A binder for this site on ThiS, a bacterial thiamine biosynthesis protein, faces a problem of mixed chemistry. The strands and loops offer aliphatic side chains that favor burial, but among them lie charges and exposed backbone groups, which need new partners if they lose their water.

Target sequence: MKVRVLKLGHAAKEVEVGAGTTVEEALQASGIEQDGYSVTVNGVGANLSASTREGDVIALVPKVEGGN

Starting binder sequence: DQEEKFFEIINKVYRRMVRRIRRRLKRRGFSKAQANAILQALARVLIRIAARNPDLTEAEVEEELNEAFDEEIERLQ

In silico complex, binder last:
């Protein structure tokens, strides 16, 4: 199945993964570094342990940590 | 693939949005924290568009994002 990994403003990649693949596993397969970005699935915050579905958009969003 | 092209559009629009909005918010006197919160809210909108409406053109994506920006500004005022 295909899932998309999008690092907003930086990169986008499709990855082919097996059923039951987690968000974390899909990120690892994509080779896109999380770099402290927040993880979402289809625009909703998600756990790295959540299972992915066909056509999911796993998106890395800049965190608002330590804002000045 | 067509899906890769759409996500390249999403990233292009996001980068353009960040530059334009940071300048506008600074001119209006918003704090860095307020600007970052607005940008994060808009980033989530953009991702939702990408997940739900992959058929949109670049112009249509940008229009929806501009509408979301105006709503966020109204909420802060």
């Amino acid at each position: 199945m295909k899932v998309r990994v999008l690092k907003l403003g930086h990169a986008a990649k499709e990855v082919e993964v097996g059923a039951g693949t987690t968000v974390e596993e899909a990120l690892q397969a994509s080779g896109i570094e999380q770099d402290g970005y927040s993880v979402t699935v289809n625009g909703v915050g998600a756990n790295l342990s959540a299972s992915t579905r066909e056509g999911d958009v796993i998106a890395l969003v800049p965190k608002v940590e330590g804002g000045n | 693939d067509q899906e890769e092209k759409f996500f390249e559009i999403i990233n292009k629009v996001y980068r353009r949005m960040v530059r334009r909005i940071r300048r506008r918010l600074k001119r209006r006197g918003f704090s860095k924290a307020q600007a970052n919160a607005i940008l994060q809210a808009l980033a989530r909108v953009l991702i939702r568009i990408a997940a739900r409406n992959p058929d949109l053109t670049e112009a249509e994506v940008e229009e929806e994002l501009n509408e979301a920006f105006d709503e966020e500004i109204e909420r802060l005022q």

The binder is a 77-residue helical miniprotein. On helix 1, E3 and F7 meet target R4, while N11, Y14 and R15 gather around target G9. On helix 2, Q40 reaches target P62 and V64, I47 covers target L8, N42, G43 and A59, and A51 rests on target N42 and V57.

All structures and binding outcomes here are computed predictions, not measurements. Each mutant is built from and compared with the reference, the best design so far, and its mutations are carried forward only if it becomes the new reference.

## Mutant 1

Y14H with Q40A weakens predicted binding. On helix 1, histidine keeps tyrosine's contact with target L8 and hydrogen bonds to the target G9 backbone, but offers a smaller, more polar ring. On helix 2, alanine loses glutamine's hydrogen bond to the target P62 backbone and only grazes target V64. Either change could be responsible.

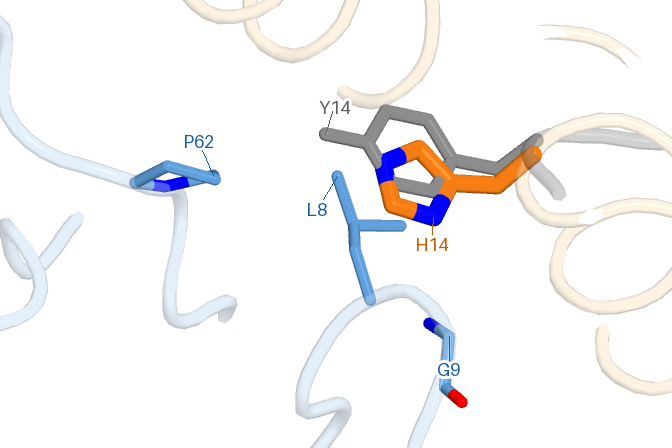
Y14H beside target L8, G9 and P62, with the old side chain gray, the new one orange and target residues blue. Throughout, dashed lines are the polar contacts of just the one model drawn; the discussion ignores those that don't recur across predictions.

## Mutant 2

Relative to the reference, E3A, N11A, A43T and R48D sharply lower predicted affinity, and no reliable pose emerges. The alanines remove the side chains that form a salt bridge with target R4 and a hydrogen bond to the target G9 backbone. These losses may matter, but cannot be separated from the mutations at the fringe of helix 2's contact surface.

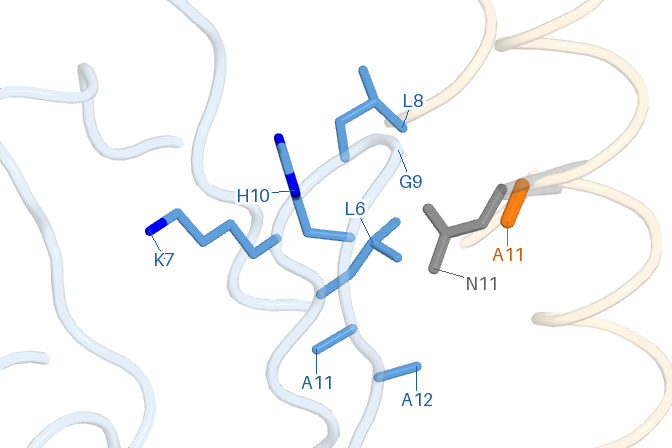
N11A laid onto the earlier pose, beside target residues L6 through A12.

## Mutant 3

With F7M, I10A and I47V introduced, computed affinity falls. Methionine keeps target A12 but loses target R4, alanine gives up light contact with target L6 and L8, and valine withdraws from target L8 and N42. All three side chains shrink, which suggests a cumulative loss of packing across both helices.

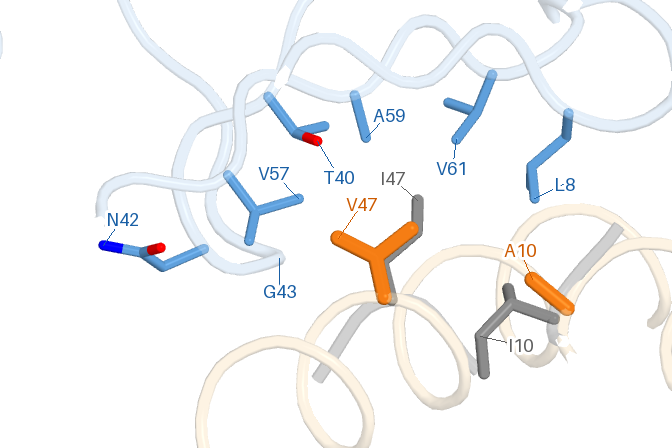
I47V and I10A, with target L8, N42, G43 and A59.

## Mutant 4

E3N, I10V, R15K and I47V make no appreciable change in predicted binding. N3 trades the salt bridge with target R4 for a hydrogen bond to target E14, removing a close pairing of negative charges. K15 stays against target G9 without arginine's hydrogen bond. Both valines preserve the isoleucines' contacts, so modest trimming appears tolerable.

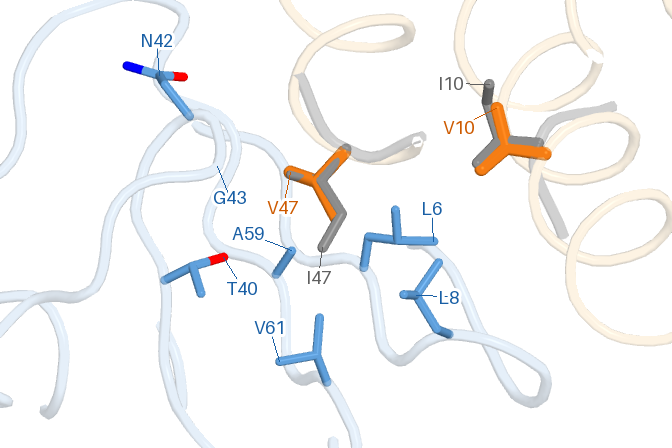
I47V and I10V, with target L6, L8, N42 and A59.

## Mutant 5

The mutant carrying E3N, E4I, N36Y and L46F is predicted to bind more weakly than the reference. I4 gains target K13 and E14, and F46 settles against target L8, while Y36 still only skims target V64. The added packing may fail to repay the lost salt bridge to target R4, or the contacts lost between F7 and target A12 and between I47 and target G43.

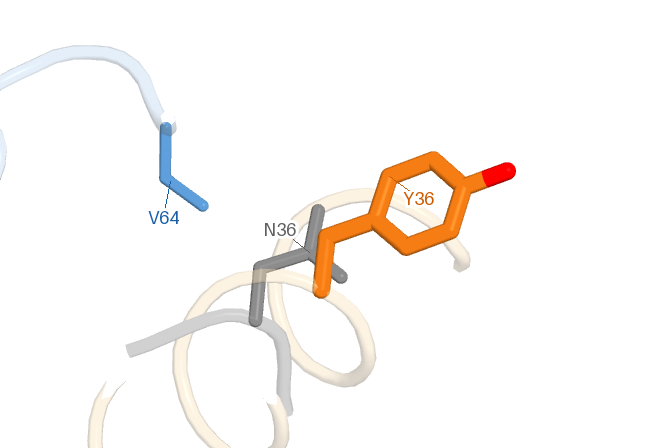
N36Y beside target V64.

## Mutant 6

F7L with A51V strengthens predicted binding, and this mutant becomes the reference. Both positions keep their partners: target R4 and A12 for L7, target N42 and V57 for V51. Elsewhere F6 gains target R4, A37 target V64 and R44 target T40, although I47 leaves target L8. Less bulk on helix 1 and more on helix 2 may seat the pair better.

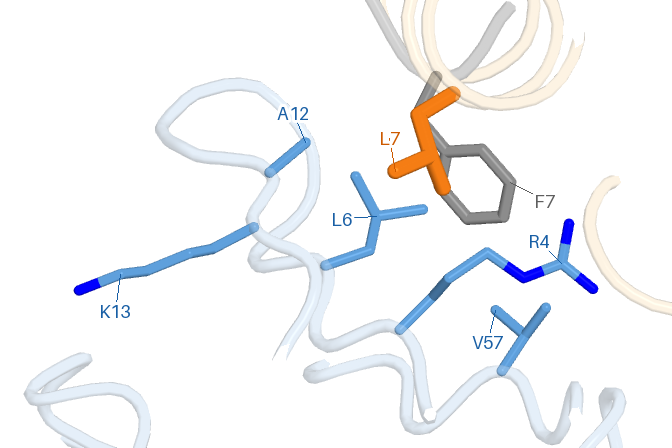
F7L among target R4, L6, A12 and V57.

## Mutant 7

Against the new baseline, E3K and L7M leave predicted affinity about level. Lysine removes the like-charge approach to target E14 but finds no lasting partner. Flexible methionine retains target R4 and A12 and extends to target K13, while A37 loses target V64. The gains and losses may cancel.

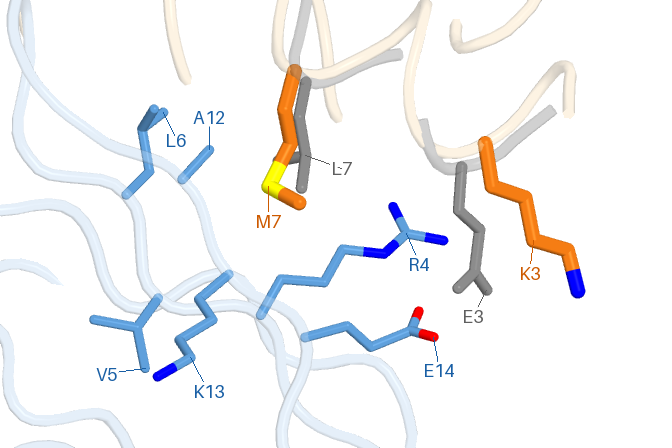
L7M and E3K, with target R4, A12, K13 and E14.

## Mutant 8

When F6L and V51P are introduced, modelled affinity drops. Leucine fails to hold target R4 and V57 as the phenyl ring does, and proline loses target V57 and scarcely reaches target N42. Proline also lacks the amide hydrogen used in helical bonding, so it may disturb the end of helix 2.

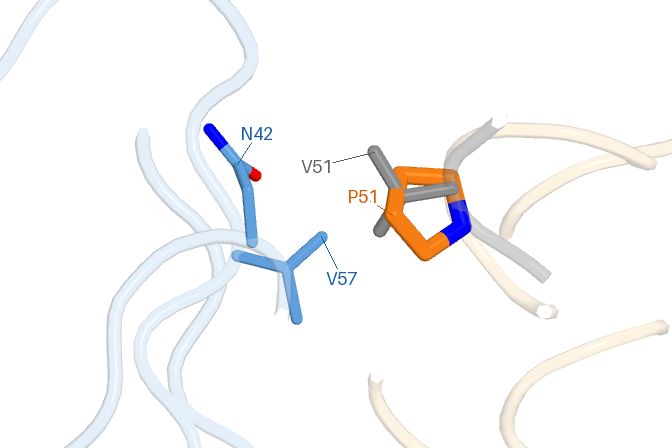
V51P beside target N42 and V57.

## Mutant 9

Q40A, R44L, I47V and R48D give a binder predicted to match the reference. Helix 2 loses its hydrogen bond to the target P62 backbone and much of its packing around target T40, N42 and G43. On helix 1, however, E4 gains target K13 and a hydrogen bond to the target E14 backbone, which may compensate.

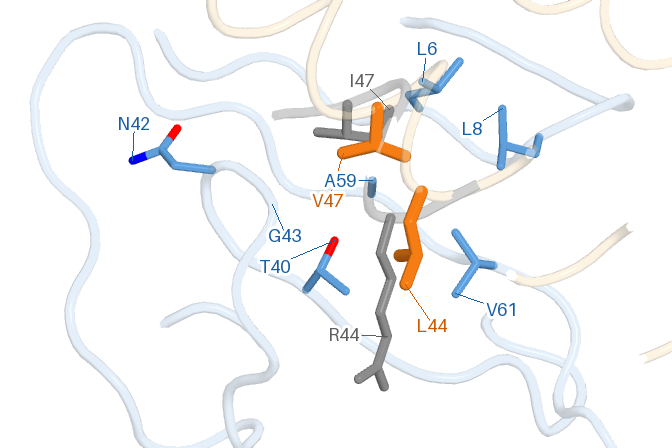
I47V and R44L, with target T40, N42, G43 and A59.

## Mutant 10

The F6M, Y14L, A37E and R48T mutant is expected to bind far more weakly than the reference. Its placement is too uncertain to assign contacts. It removes aromatic rings that cover target R4 and V57 (F6) and target L8, G9 and P62 (Y14), puts a charge where alanine meets nonpolar target V64, and shortens the side chain reaching target G43. Any of these could contribute.

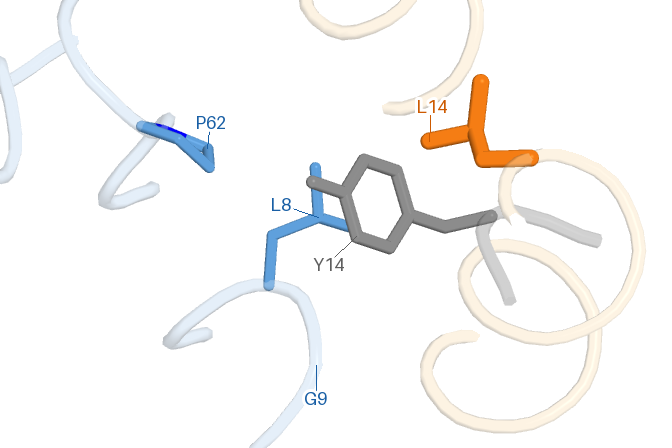
Y14L with target L8, G9 and P62.

## Mutant 11

The consequence of N11A, Q40K, I47V and R48D is weaker predicted binding. In a shifted pose, binder A11 bonds to target G9 backbone to backbone, but K40 loses glutamine's hold on target V61, P62 and V64. V47 and D48 shed the same contacts as in mutant 9. Lysine may be poorly suited to this nonpolar patch, though its effect is not isolated.

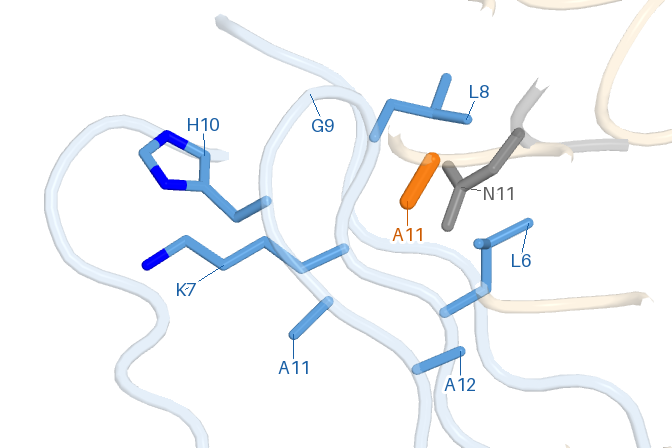
N11A beside target L8, G9, H10 and A11.

## Mutant 12

Compared with the reference, D1S, A43T and I47V raise predicted affinity, and all three are carried forward. At the N terminus, serine hydrogen bonds to target E14, which aspartate would tend to repel. Threonine, larger than alanine, adds target L8 to the contact with target V61, while V47 keeps only target A59. The pose shifts, and E4 and N11 gain hydrogen bonds to the backbone of target E14 and K7, respectively. The benefit may lie in this overall reseating.

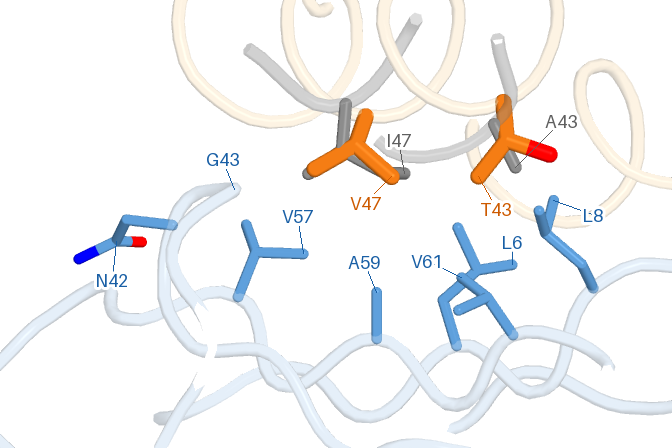
I47V and A43T, with target L8, A59 and V61.

## Mutant 13

With Y14F and A50W in place, computed affinity falls steeply. Phenylalanine, lacking the hydroxyl, keeps target L8 but exchanges target G9 for P62. Tryptophan spreads over target R4, V5, L6 and V57, where alanine makes little contact. The pose shifts and S1, E3 and E4 lose contacts, suggesting that the bulky indole displaces the start of helix 1.

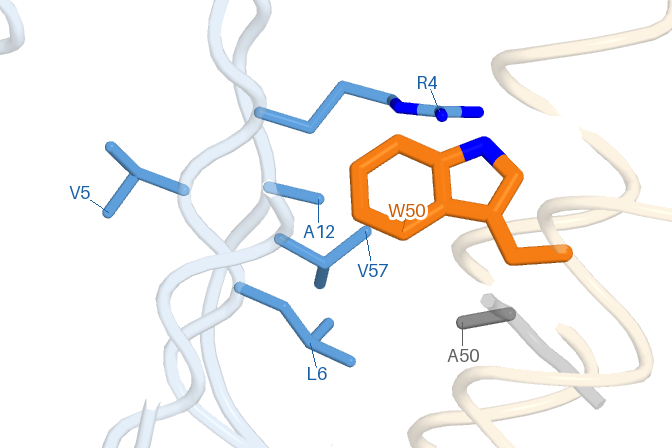
A50W against target R4, V5, L6 and V57.

## Mutant 14

I10Y and R15Y make a much poorer binder in the prediction, with no dependable pose. In the reference, I10 lies on target L6 and R15 hydrogen bonds to the target G9 backbone. Rigid rings may crowd the first site and fail to reproduce arginine's reach at the second.

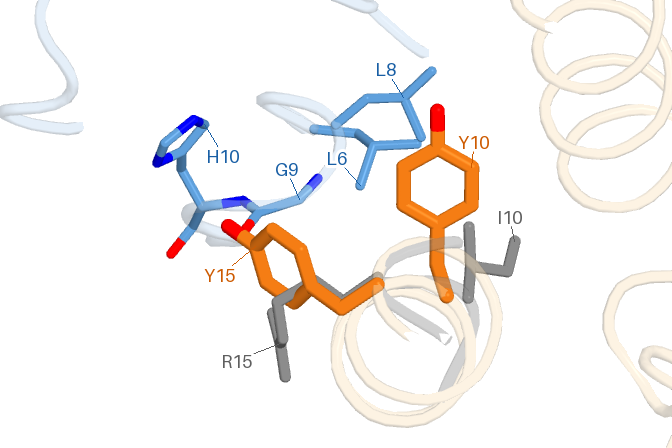
R15Y and I10Y laid onto the earlier pose, with target L6, L8, G9 and H10.

## Mutant 15

The N11A, A37R, L56M and E64R mutant is predicted to bind more tightly than the reference, and replaces it. Asparagine's hydrogen bonds to the backbone of target K7, G9 and A11 give way to a backbone-to-backbone bond with target G9 and packing against target A11. A small side chain may let helix 1 sit closer. Yet N11A also occurs in the less favorable mutants 2 and 11, and R37 (helix 2), M56 (a loop) and R64 (helix 3) could contribute despite making no persistent target contact.

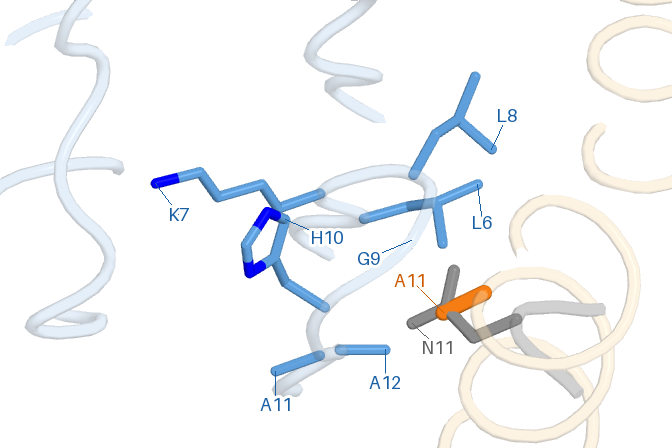
N11A with target K7, G9 and A11.

## Mutant 16

L7F with Y14F greatly weakens predicted binding and leaves the pose unresolved. In the reference, L7 fits against target R4 and L6, and Y14 against target L8 and P62. Phenylalanine at position 7 is accommodated in the starting design, whereas both mutants with Y14F fare badly. This hints at a role for the hydroxyl, although the contacts do not reveal one.

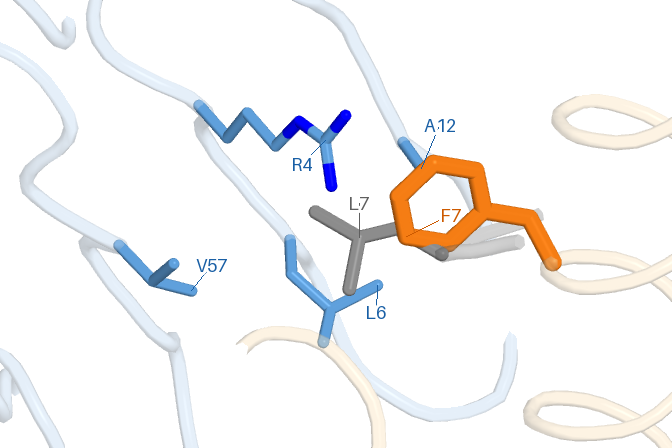
L7F with target R4, L6, A12 and V57.

## Mutant 17

From the reference baseline, I10F and Y14V lower modelled affinity by a wide margin. The binder adopts a different pose, in which F10 has left target L6 and merely brushes target A12, and V14 touches target L8 and G9 but not P62. Moving the aromatic bulk one helical turn apparently spoils the fit.

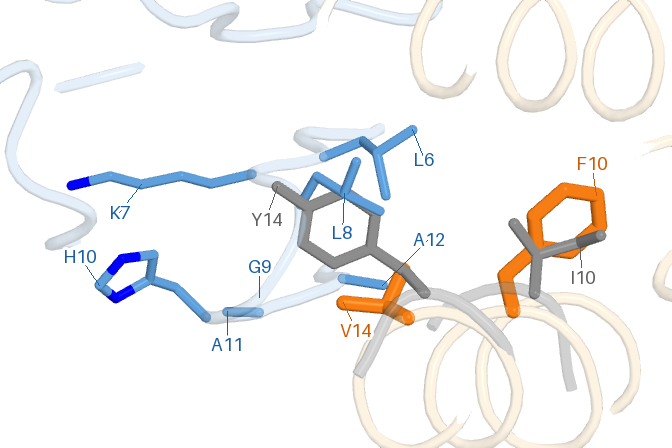
Y14V and I10F, with the old binder laid onto the new pose, beside target residues L6 through A12.

## Mutant 18

With I9M and R48D introduced, predicted affinity rises, and both are kept. Neither position 9 on helix 1 nor position 48 on helix 2 holds the target before or after, and E4 loses its packing against target E14. The contacts do not explain the gain.

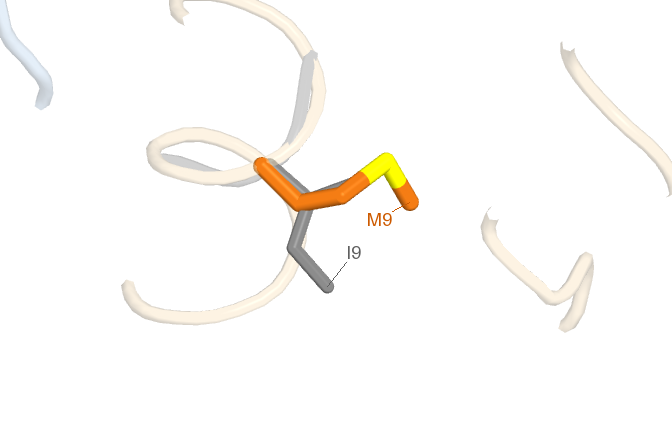
I9M, with no target residue near enough to be drawn.

## What the predictions favor

Mutant 18 is the best design overall, with a confidently modelled interface and predicted binding far better than at the start. It carries D1S, F7L, I9M, N11A, A37R, A43T, I47V, R48D, A51V, L56M and E64R.

Final binder sequence: SQEEKFLEMIAKVYRRMVRRIRRRLKRRGFSKAQANRILQALTRVLVDIAVRNPDMTEAEVEERLNEAFDEEIERLQ

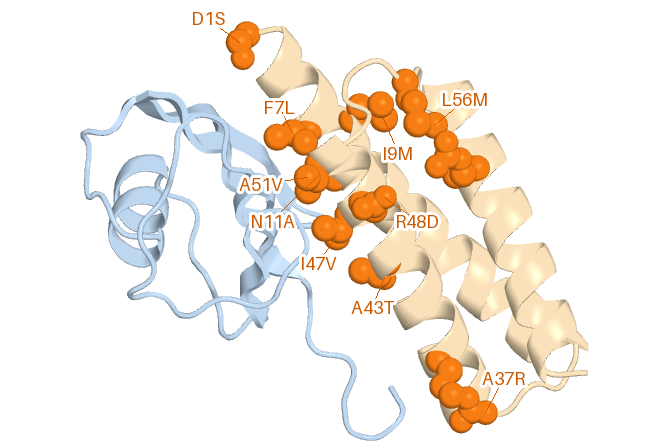
The final complex, with the target pale blue, the binder pale orange and side chains that differ from the start as orange spheres.

The predictions favor compact side chains over the target's strands: L7 on target R4 and L6, I10 on target L6, T43 on target V61, V47 on target A59, and V51 on target N42 and V57. Around the target G9 loop, they favor alanine at binder position 11 in the final setting, tyrosine at 14 spanning target L8 and P62, and a long basic residue at 15. At the edges, polar S1 and E4 hydrogen bond to the side chain and backbone of target E14, respectively, while N36 and Q40 cover target V64.

They disfavor replacing Y14, placing aromatic rings at position 10, and introducing tryptophan at 50, proline at 51 or lysine at 40. Because every mutant combines mutations, these preferences are inferences, and they depend on context: N11A, A43T, I47V and R48D each accompany both gains and losses in predicted binding.